Scientist: The target is a CS domain-containing protein from the Plakobranchidae, possibly just one domain of it, and the binder is a 65-residue minibinder.

Target sequence: MTDKSGYKVLKRYLEASVPKSSLNQKVVTIELCCDKLEPSENRFLPKNGTCDVKFFPDCQSLQVDLVLKDREEMTKTKYTYKVRQLPGRIVPQNCTWTVLEGKILIKLCKEEENEDWTLAVSERGVDQVGSDESS

Starting design: NEAYKHYSQETLAIMAQRLINYARYKGDEEGAEWAEEMYEKVAESPELLSEEEKEEIVRRHRRIQ

Co-folded model of the target and the binder:
């Protein structure tokens, strides 16, 4: 698939990693790994693309859309990461994100700061809605 | 005696992110669009922000804490 500017369009999903030590803290960290991601100097934008992180009004879901361009290969890769239901509620206005070399860091501020997400994540992953449990 | 406090680019960018998230949570489309514009400016280059815009980011952020 090629867009109007001649870029081949690829679609990918981001893989998440959660430092286990953050799961019982007020702030939970999600690392989204992307080898081709290069940060701008200020660490809030990709140097080679765009990044949008949405924390939804239900306070339990989020979505990341990352688009990276590779001028040498003439490719545009669209990455998506979705969480339909976190283990607990978050406070959207206290959540943040940054772009680092090869990853996006997402900081989730729990609504109930003493809530421990360790068991929920170990059993079902970050997204409590499985692919075969779509309710 | 405390007229204006100078904030770093990183601090303003974090404040703008929080304002975007809050405005979206409240369904405040105008607030979200404003905060998104502020974030794009500070993330690209802080000299794109006027002193009035910097002050407004800080004022709005203080209100949502």
């Amino acid at each position: 698939m090629t867009d109007k500017s001649g870029y081949k369009v690829l679609k990918r999903y981001l893989e998440a990693s959660v430092p286990k030590s953050s799961l019982n803290q007020k702030v939970v960290t999600i690392e989204l790994c992307c080898d081709k991601l290069e940060p701008s100097e200020n660490r809030f934008l990709p140097k080679n693309g765009t990044c949008d992180v949405k924390f939804f009004p239900d306070c339990q879901s989020l979505q990341v859309d990352l688009v990276l361009k590779d001028r040498e290969e003439m490719t545009k890769t669209k990455y998506t990461y979705k969480v339909r239901q976190l283990p607990g509620r978050i406070v959207p206005q206290n959540c943040t994100w940054t772009v680092l070399e090869g990853k996006i860091l997402i900081k989730l501020c729990k609504e109930e700061e003493n809530e421990d997400w360790t068991l929920a994540v170990s059993e079902r992953g970050v997204d409590q809605v499985g692919s075969d449990e779509s309710s | 005696n405390e007229a204006y406090k100078h904030y770093s680019q990183e601090t303003l960018a974090i404040m703008a992110q929080r304002l975007i998230n809050y405005a979206r949570y409240k369904g405040d489309e105008e607030g979200a669009e404003w905060a998104e514009e502020m974030y794009e400016k500070v993330a690209e280059s802080p000299e794109l922000l006027s002193e009035e815009e910097k002050e407004e980011i800080v004022r709005r952020h203080r209100r949502i804490q």

How does the binder sit?

Colleague: Mostly on its first helix. Binder Q9 lies against target N42, and binder E10, A13 and I14 gather around target F44. Further along, Q17 meets target W97, R18 and Y22 rest on target Q93, N21 and Y25 cover the area around target P92, and R24 forms a salt bridge with target D52. From helix 2, Y39 and A43 reach the target loop running from N42 to L45. All the structures and binding outcomes here are computed, and none should be taken as a laboratory measurement.

Scientist: Each round mutates the template, meaning the best design so far. What does Q17R, in helix 1, do?

Colleague: It makes a far poorer predicted binder. Glutamine lies against target W97 and hydrogen-bonds to its backbone, whereas with arginine the model cannot place the binder reliably. A longer, charged side chain may be unable to reproduce that fit.

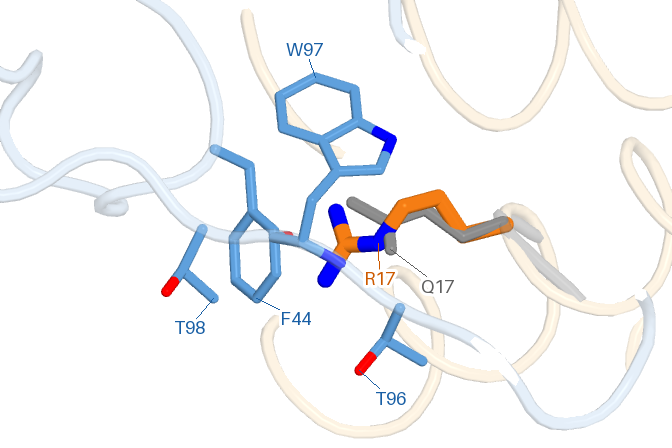
Q17R laid onto the template's pose near target F44, T96, W97 and T98, with the old side chain gray, the new one orange and target residues blue. These views use one predicted model apiece and draw its polar contacts as dashes; the text follows the consensus of the predictions, so the two can differ.

Scientist: What about Y25F in helix 1 with I64R in helix 3?

Colleague: Computed binding goes down sharply. Binder Y25 covers target P57, C59 and P92, while I64 only grazes target Q93. The variant has no dependable pose, and I can't separate the loss of the tyrosine hydroxyl from the new charge at 64.

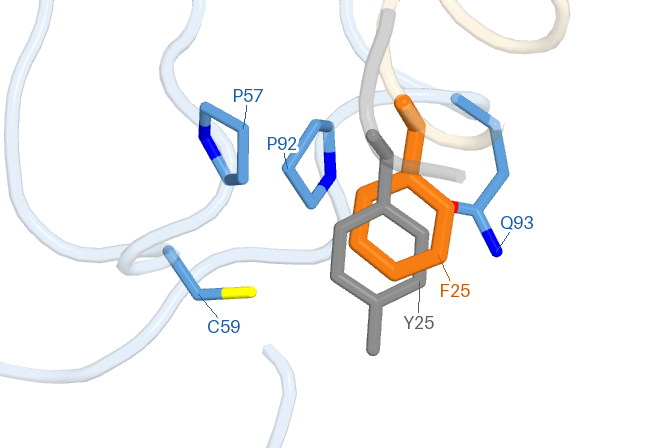
Y25F beside target P57, C59, P92 and Q93.

Scientist: And N21M with Y22E, neighbors in helix 1?

Colleague: That pair is much less likely to bind, by the model. Binder N21 sits against target F55 and P92 and hydrogen-bonds to the backbone of P92 and C95, and Y22 leans on target Q93. Methionine lacks the amide for those bonds, and glutamate replaces a broad ring with a charge. Either could explain why no clear binding arrangement emerges.

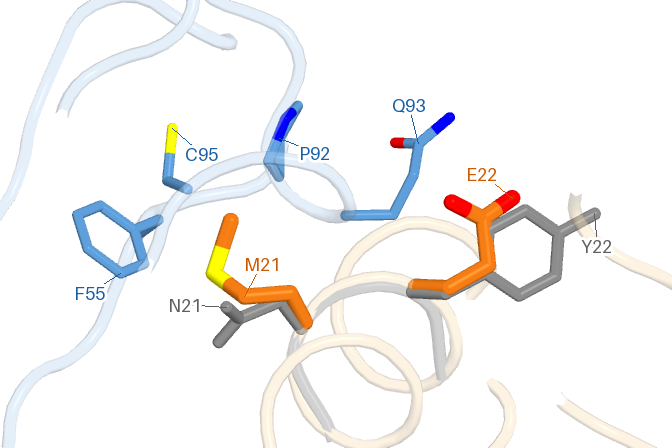
N21M and Y22E laid onto the template's pose, with target F55, P92, Q93 and C95.

Scientist: How do Y25L and I64H fare together?

Colleague: They rank lower. Leucine keeps target P57 and P92 but no longer reaches C59, and histidine makes no lasting contact where isoleucine brushed Q93. Binder Y39 picks up target L45, yet that doesn't compensate. The smaller side chain at 25 may cover the patch less well, though the mutation at 64 could also be responsible.

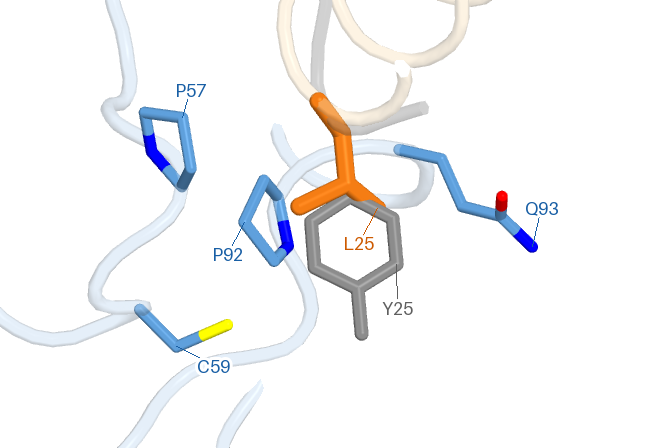
Y25L with target P57, C59, P92 and Q93.

Scientist: What happens with Q17Y?

Colleague: It is predicted to destabilize the complex severely, and the binder's placement becomes uncertain. A ring might seem a good partner for target W97, but tyrosine is bulky and rigid, and probably cannot make glutamine's backbone hydrogen bond from the same spot.

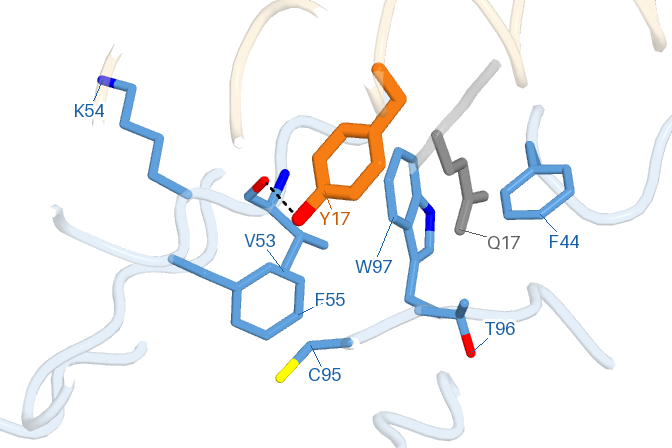
Q17Y among target F44, V53, K54, F55, C95, T96 and W97.

Scientist: Over in helix 2, what does E44L do?

Colleague: Computed binding stays about the same, so the template is kept. Binder E44 has only glancing contact with target N42 and L45, and leucine just skims N42. Neither side chain seems to contribute much in this pose.

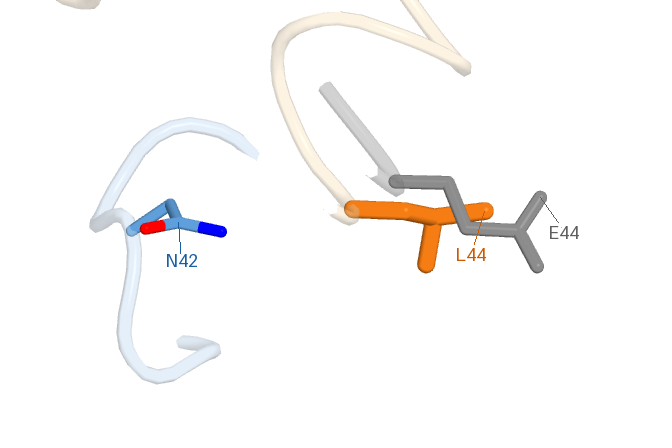
E44L next to target N42.

Scientist: And Q17S?

Colleague: The design ranks far lower, with no trustworthy pose. Serine can form hydrogen bonds, but it is probably too short to reach the backbone of target W97 or lie against that residue. With arginine and tyrosine also faring badly, the position seems to need both glutamine's length and its amide.

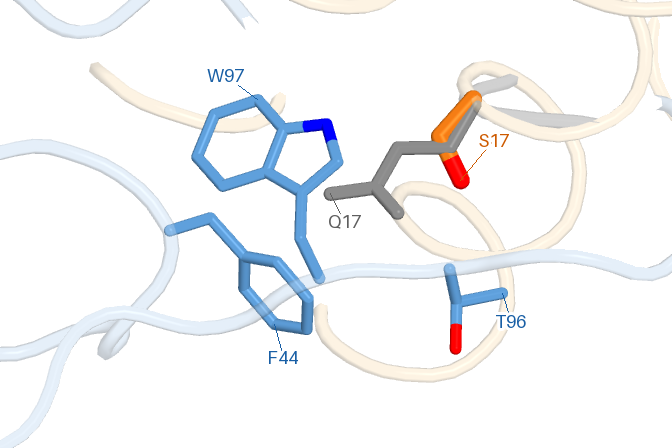
Q17S laid onto the template's pose near target F44, T96 and W97.

Scientist: What comes of E10Q, earlier in helix 1?

Colleague: A much poorer predicted binder, which the model cannot dock with confidence. Binder E10 rests against target F44, and glutamine is nearly the same shape, so that contact alone doesn't explain it. The loss of negative charge is the likelier cause.

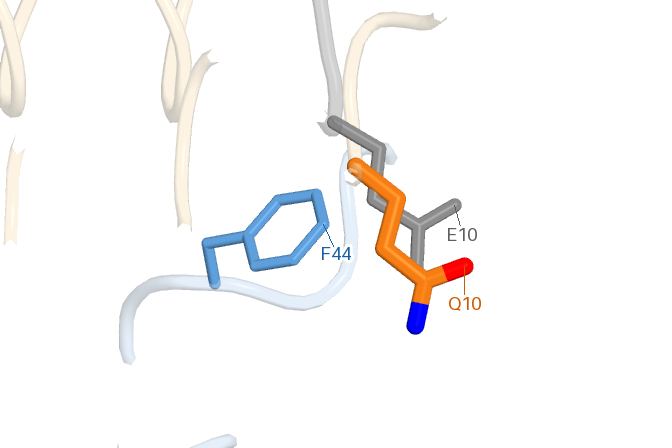
E10Q beside target F44.

Scientist: How about A13Y, one turn along?

Colleague: Computed binding goes down. Binder A13 lies against target F44, and with tyrosine the pose is no longer well defined. Alanine's methyl group lets a helix come very close to an aromatic ring, so I suspect a large side chain crowds that approach.

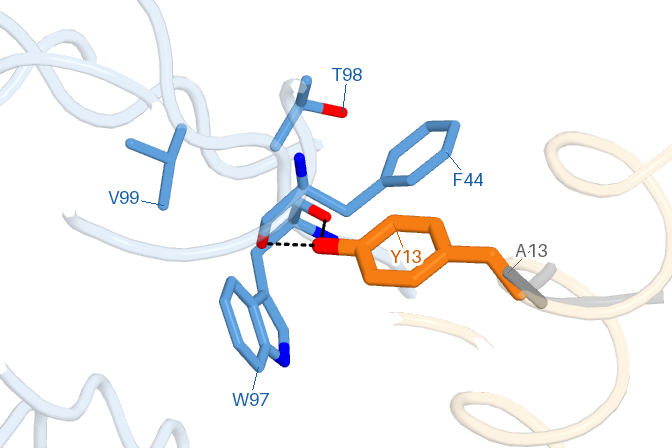
A13Y with target F44, W97, T98 and V99.

Scientist: What if Y25D is combined with E44T?

Colleague: By the model, the design is far less likely to bind, and it has no settled pose. Aspartate would put a small, charged group on the largely nonpolar patch of target P57, C59 and P92 that tyrosine covers. That is a plausible cause, but threonine at the marginal position 44 may share the blame.

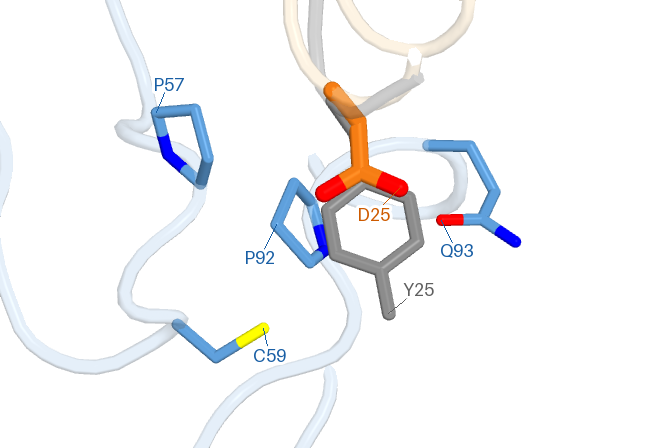
Y25D near target P57, C59, P92 and Q93.

Scientist: And I64T on its own?

Colleague: It ranks much lower, again without a reliable placement. Binder I64 hardly meets target Q93, so the contacts don't account for this. Isoleucine may help hold the binder's own helices together. The result also cautions against blaming position 25 alone in the rounds where 64 changed with it.

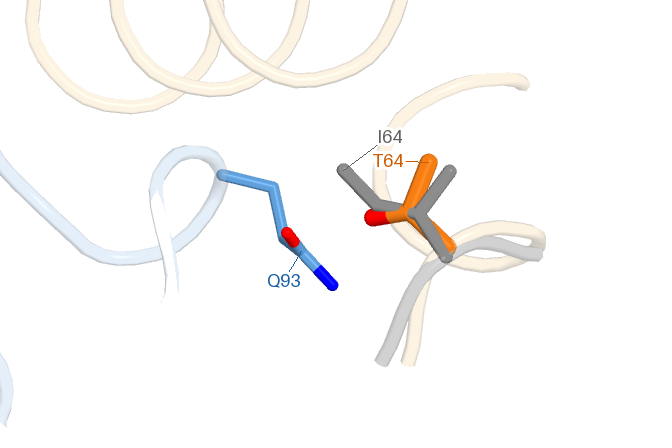
I64T beside target Q93.

Scientist: What do A13V and A43Y do as a pair?

Colleague: They are predicted to destabilize the complex greatly. Binder A13 touches target F44, while A43 touches target L45 and hydrogen-bonds through its backbone to N42. The model finds no convincing pose once both are enlarged. Extra bulk may push the binder away from this loop, though I can't say which mutation matters more.

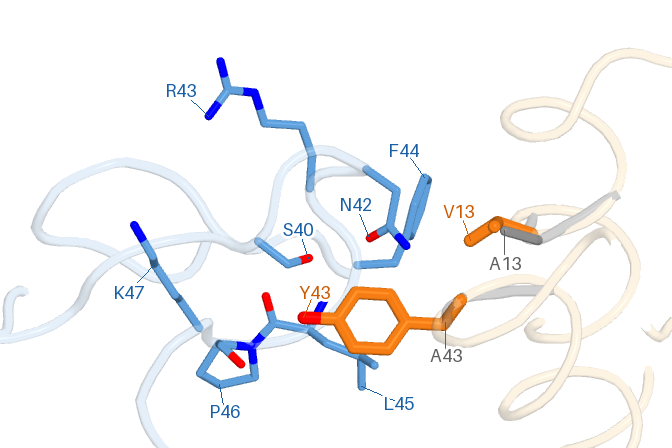
A43Y and A13V laid onto the template's pose, with target S40, N42, R43, F44, L45, P46 and K47.

Scientist: What about Y39V, in helix 2?

Colleague: Computed binding drops steeply. Binder Y39 contacts both target F44 and W97 and hydrogen-bonds to the backbone of F44. Valine has no ring to span those residues and no hydroxyl, which probably explains why the binder loses its defined position.

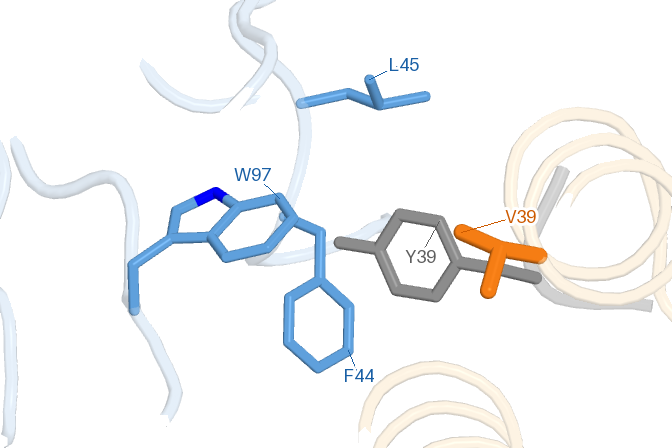
Y39V with target F44, L45 and W97.

Scientist: And R18G in helix 1 with P46K in the loop after helix 2?

Colleague: That gives a better predicted binder, and it becomes the template. Arginine lay against target Q93, which glycine scarcely reaches, and neither proline nor lysine at 46 holds a contact. The gains appear elsewhere. Binder V42 makes a backbone hydrogen bond to target N42, E44 settles on target L45, and I64 closes onto target Q93. Binder R24 also loses a close approach to the like-charged target K54. The binder may be seating itself a little differently, but neither mutation can be credited alone.

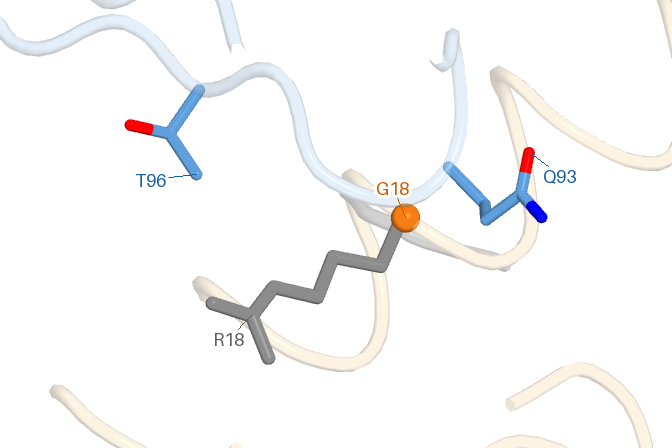
R18G near target Q93 and T96.

Scientist: With those two carried forward, what does E10M do?

Colleague: It is less likely to bind, by the model. In this template, binder E10 forms a salt bridge with target R43 as well as touching F44, and methionine keeps only the F44 contact. Binder Q9 gains target N42 and F44, but I14 loses F44, and the recent V42 and E44 contacts disappear. Since glutamine also did poorly, the negative charge looks important here.

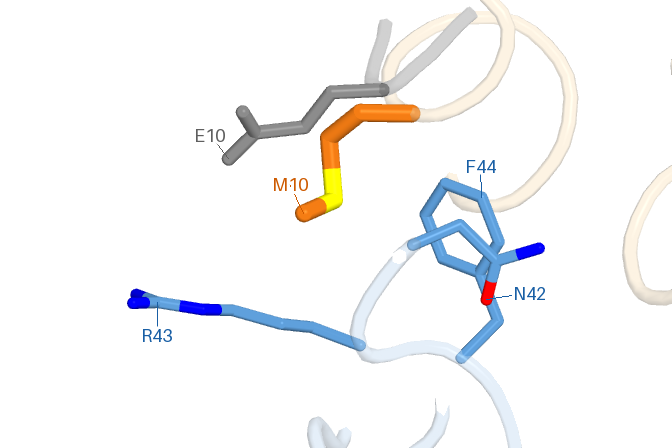
E10M with target N42, R43 and F44.

Scientist: How does E44V fare?

Colleague: It ranks lower. Glutamate and valine both lie against target L45, so the contacts offer no explanation. Leucine was tolerated on the earlier template, which suggests the charge isn't essential. Valine branches close to the backbone and may suit helix 2 less well.

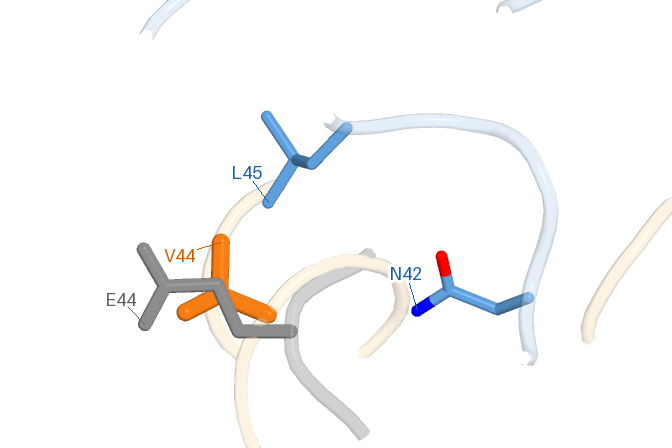
E44V beside target N42 and L45.

Scientist: What about L48P in the loop, together with V58A in helix 3?

Colleague: Computed binding goes up, and both mutations join the template. Neither position has a sustained contact with the target before or after, so any benefit is presumably indirect. Proline could stiffen the loop, and alanine favors a helix more than valine does, but their effects can't be told apart.

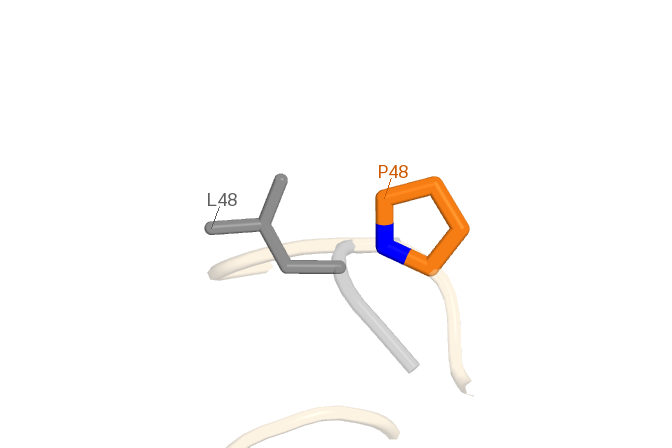
L48P, with no target residue close enough to be drawn.

Scientist: And Q17F with E44Y?

Colleague: The result is a far poorer predicted binder, with no secure pose. Phenylalanine cannot make the side-chain hydrogen bond that Q17 gives the backbone of target W97, which fits the other replacements there. A bulky tyrosine where binder E44 meets target L45 could add to the damage.

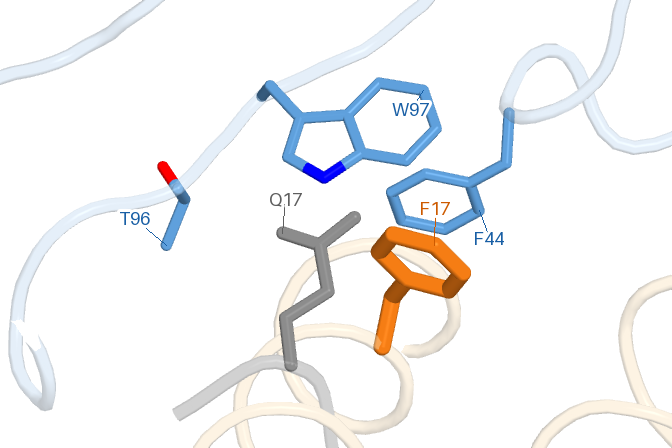
Q17F near target F44, T96 and W97.

Scientist: What does E40Y do, in helix 2?

Colleague: It is predicted to stabilize the complex, and it is kept. Glutamate had no persistent contact, whereas tyrosine lies against target L45. Binder Y39 also gains a hydrogen bond to target W97, while Q65 loses one to target N94. Covering a nonpolar leucine with a ring probably outweighs that loss.

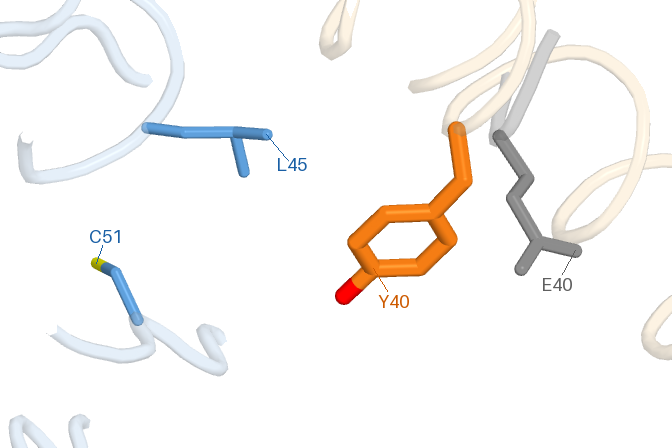
E40Y with target L45 and C51.

Scientist: Which design comes out best overall?

Colleague: That last one, carrying R18G, E40Y, P46K, L48P and V58A. It ranks far higher than the starting design, and its interface is predicted with confidence.

Final design: NEAYKHYSQETLAIMAQGLINYARYKGDEEGAEWAEEMYYKVAESKEPLSEEEKEEIARRHRRIQ

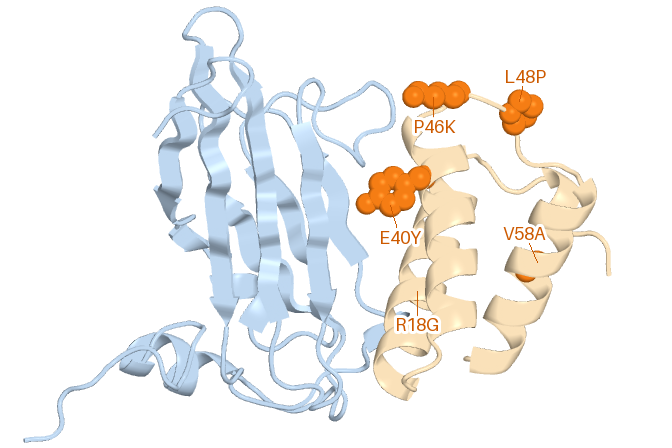
The whole final complex, with the target pale blue, the binder pale orange and the side chains that differ from the start as orange spheres.

Scientist: So what does this target want from a binder?

Colleague: The predictions favor keeping the core of helix 1 and adding contact at its edges. Target F44 and W97 call for a glutamine at binder position 17 that reaches the backbone of W97, a tyrosine at 39 that spans both residues, and a small side chain at 13, with I14 alongside. Position 10 is best left negative, facing target R43.

Further along, the favored designs keep N21 bonded to the backbone of target P92 and C95, R24 paired with target D52, Y25 over target P57, C59 and P92, and Y22 and I64 against target Q93. Of these, only I64 was changed alone, and R24 was never varied. Helix 2 does best with an aromatic ring at 40 covering target L45, while V42, A43 and the adjoining S45 hydrogen-bond to target N42.

The predictions argue against replacing Q17, neutralizing E10, shrinking Y39, adding bulk at 13, or using valine at 44 or threonine at 64. Bulk at 43 and a charge at 25 are also suspect, though each came with another mutation. Positions away from the target deserve attention too, since the pair at 48 and 58 raises computed binding without any direct contact.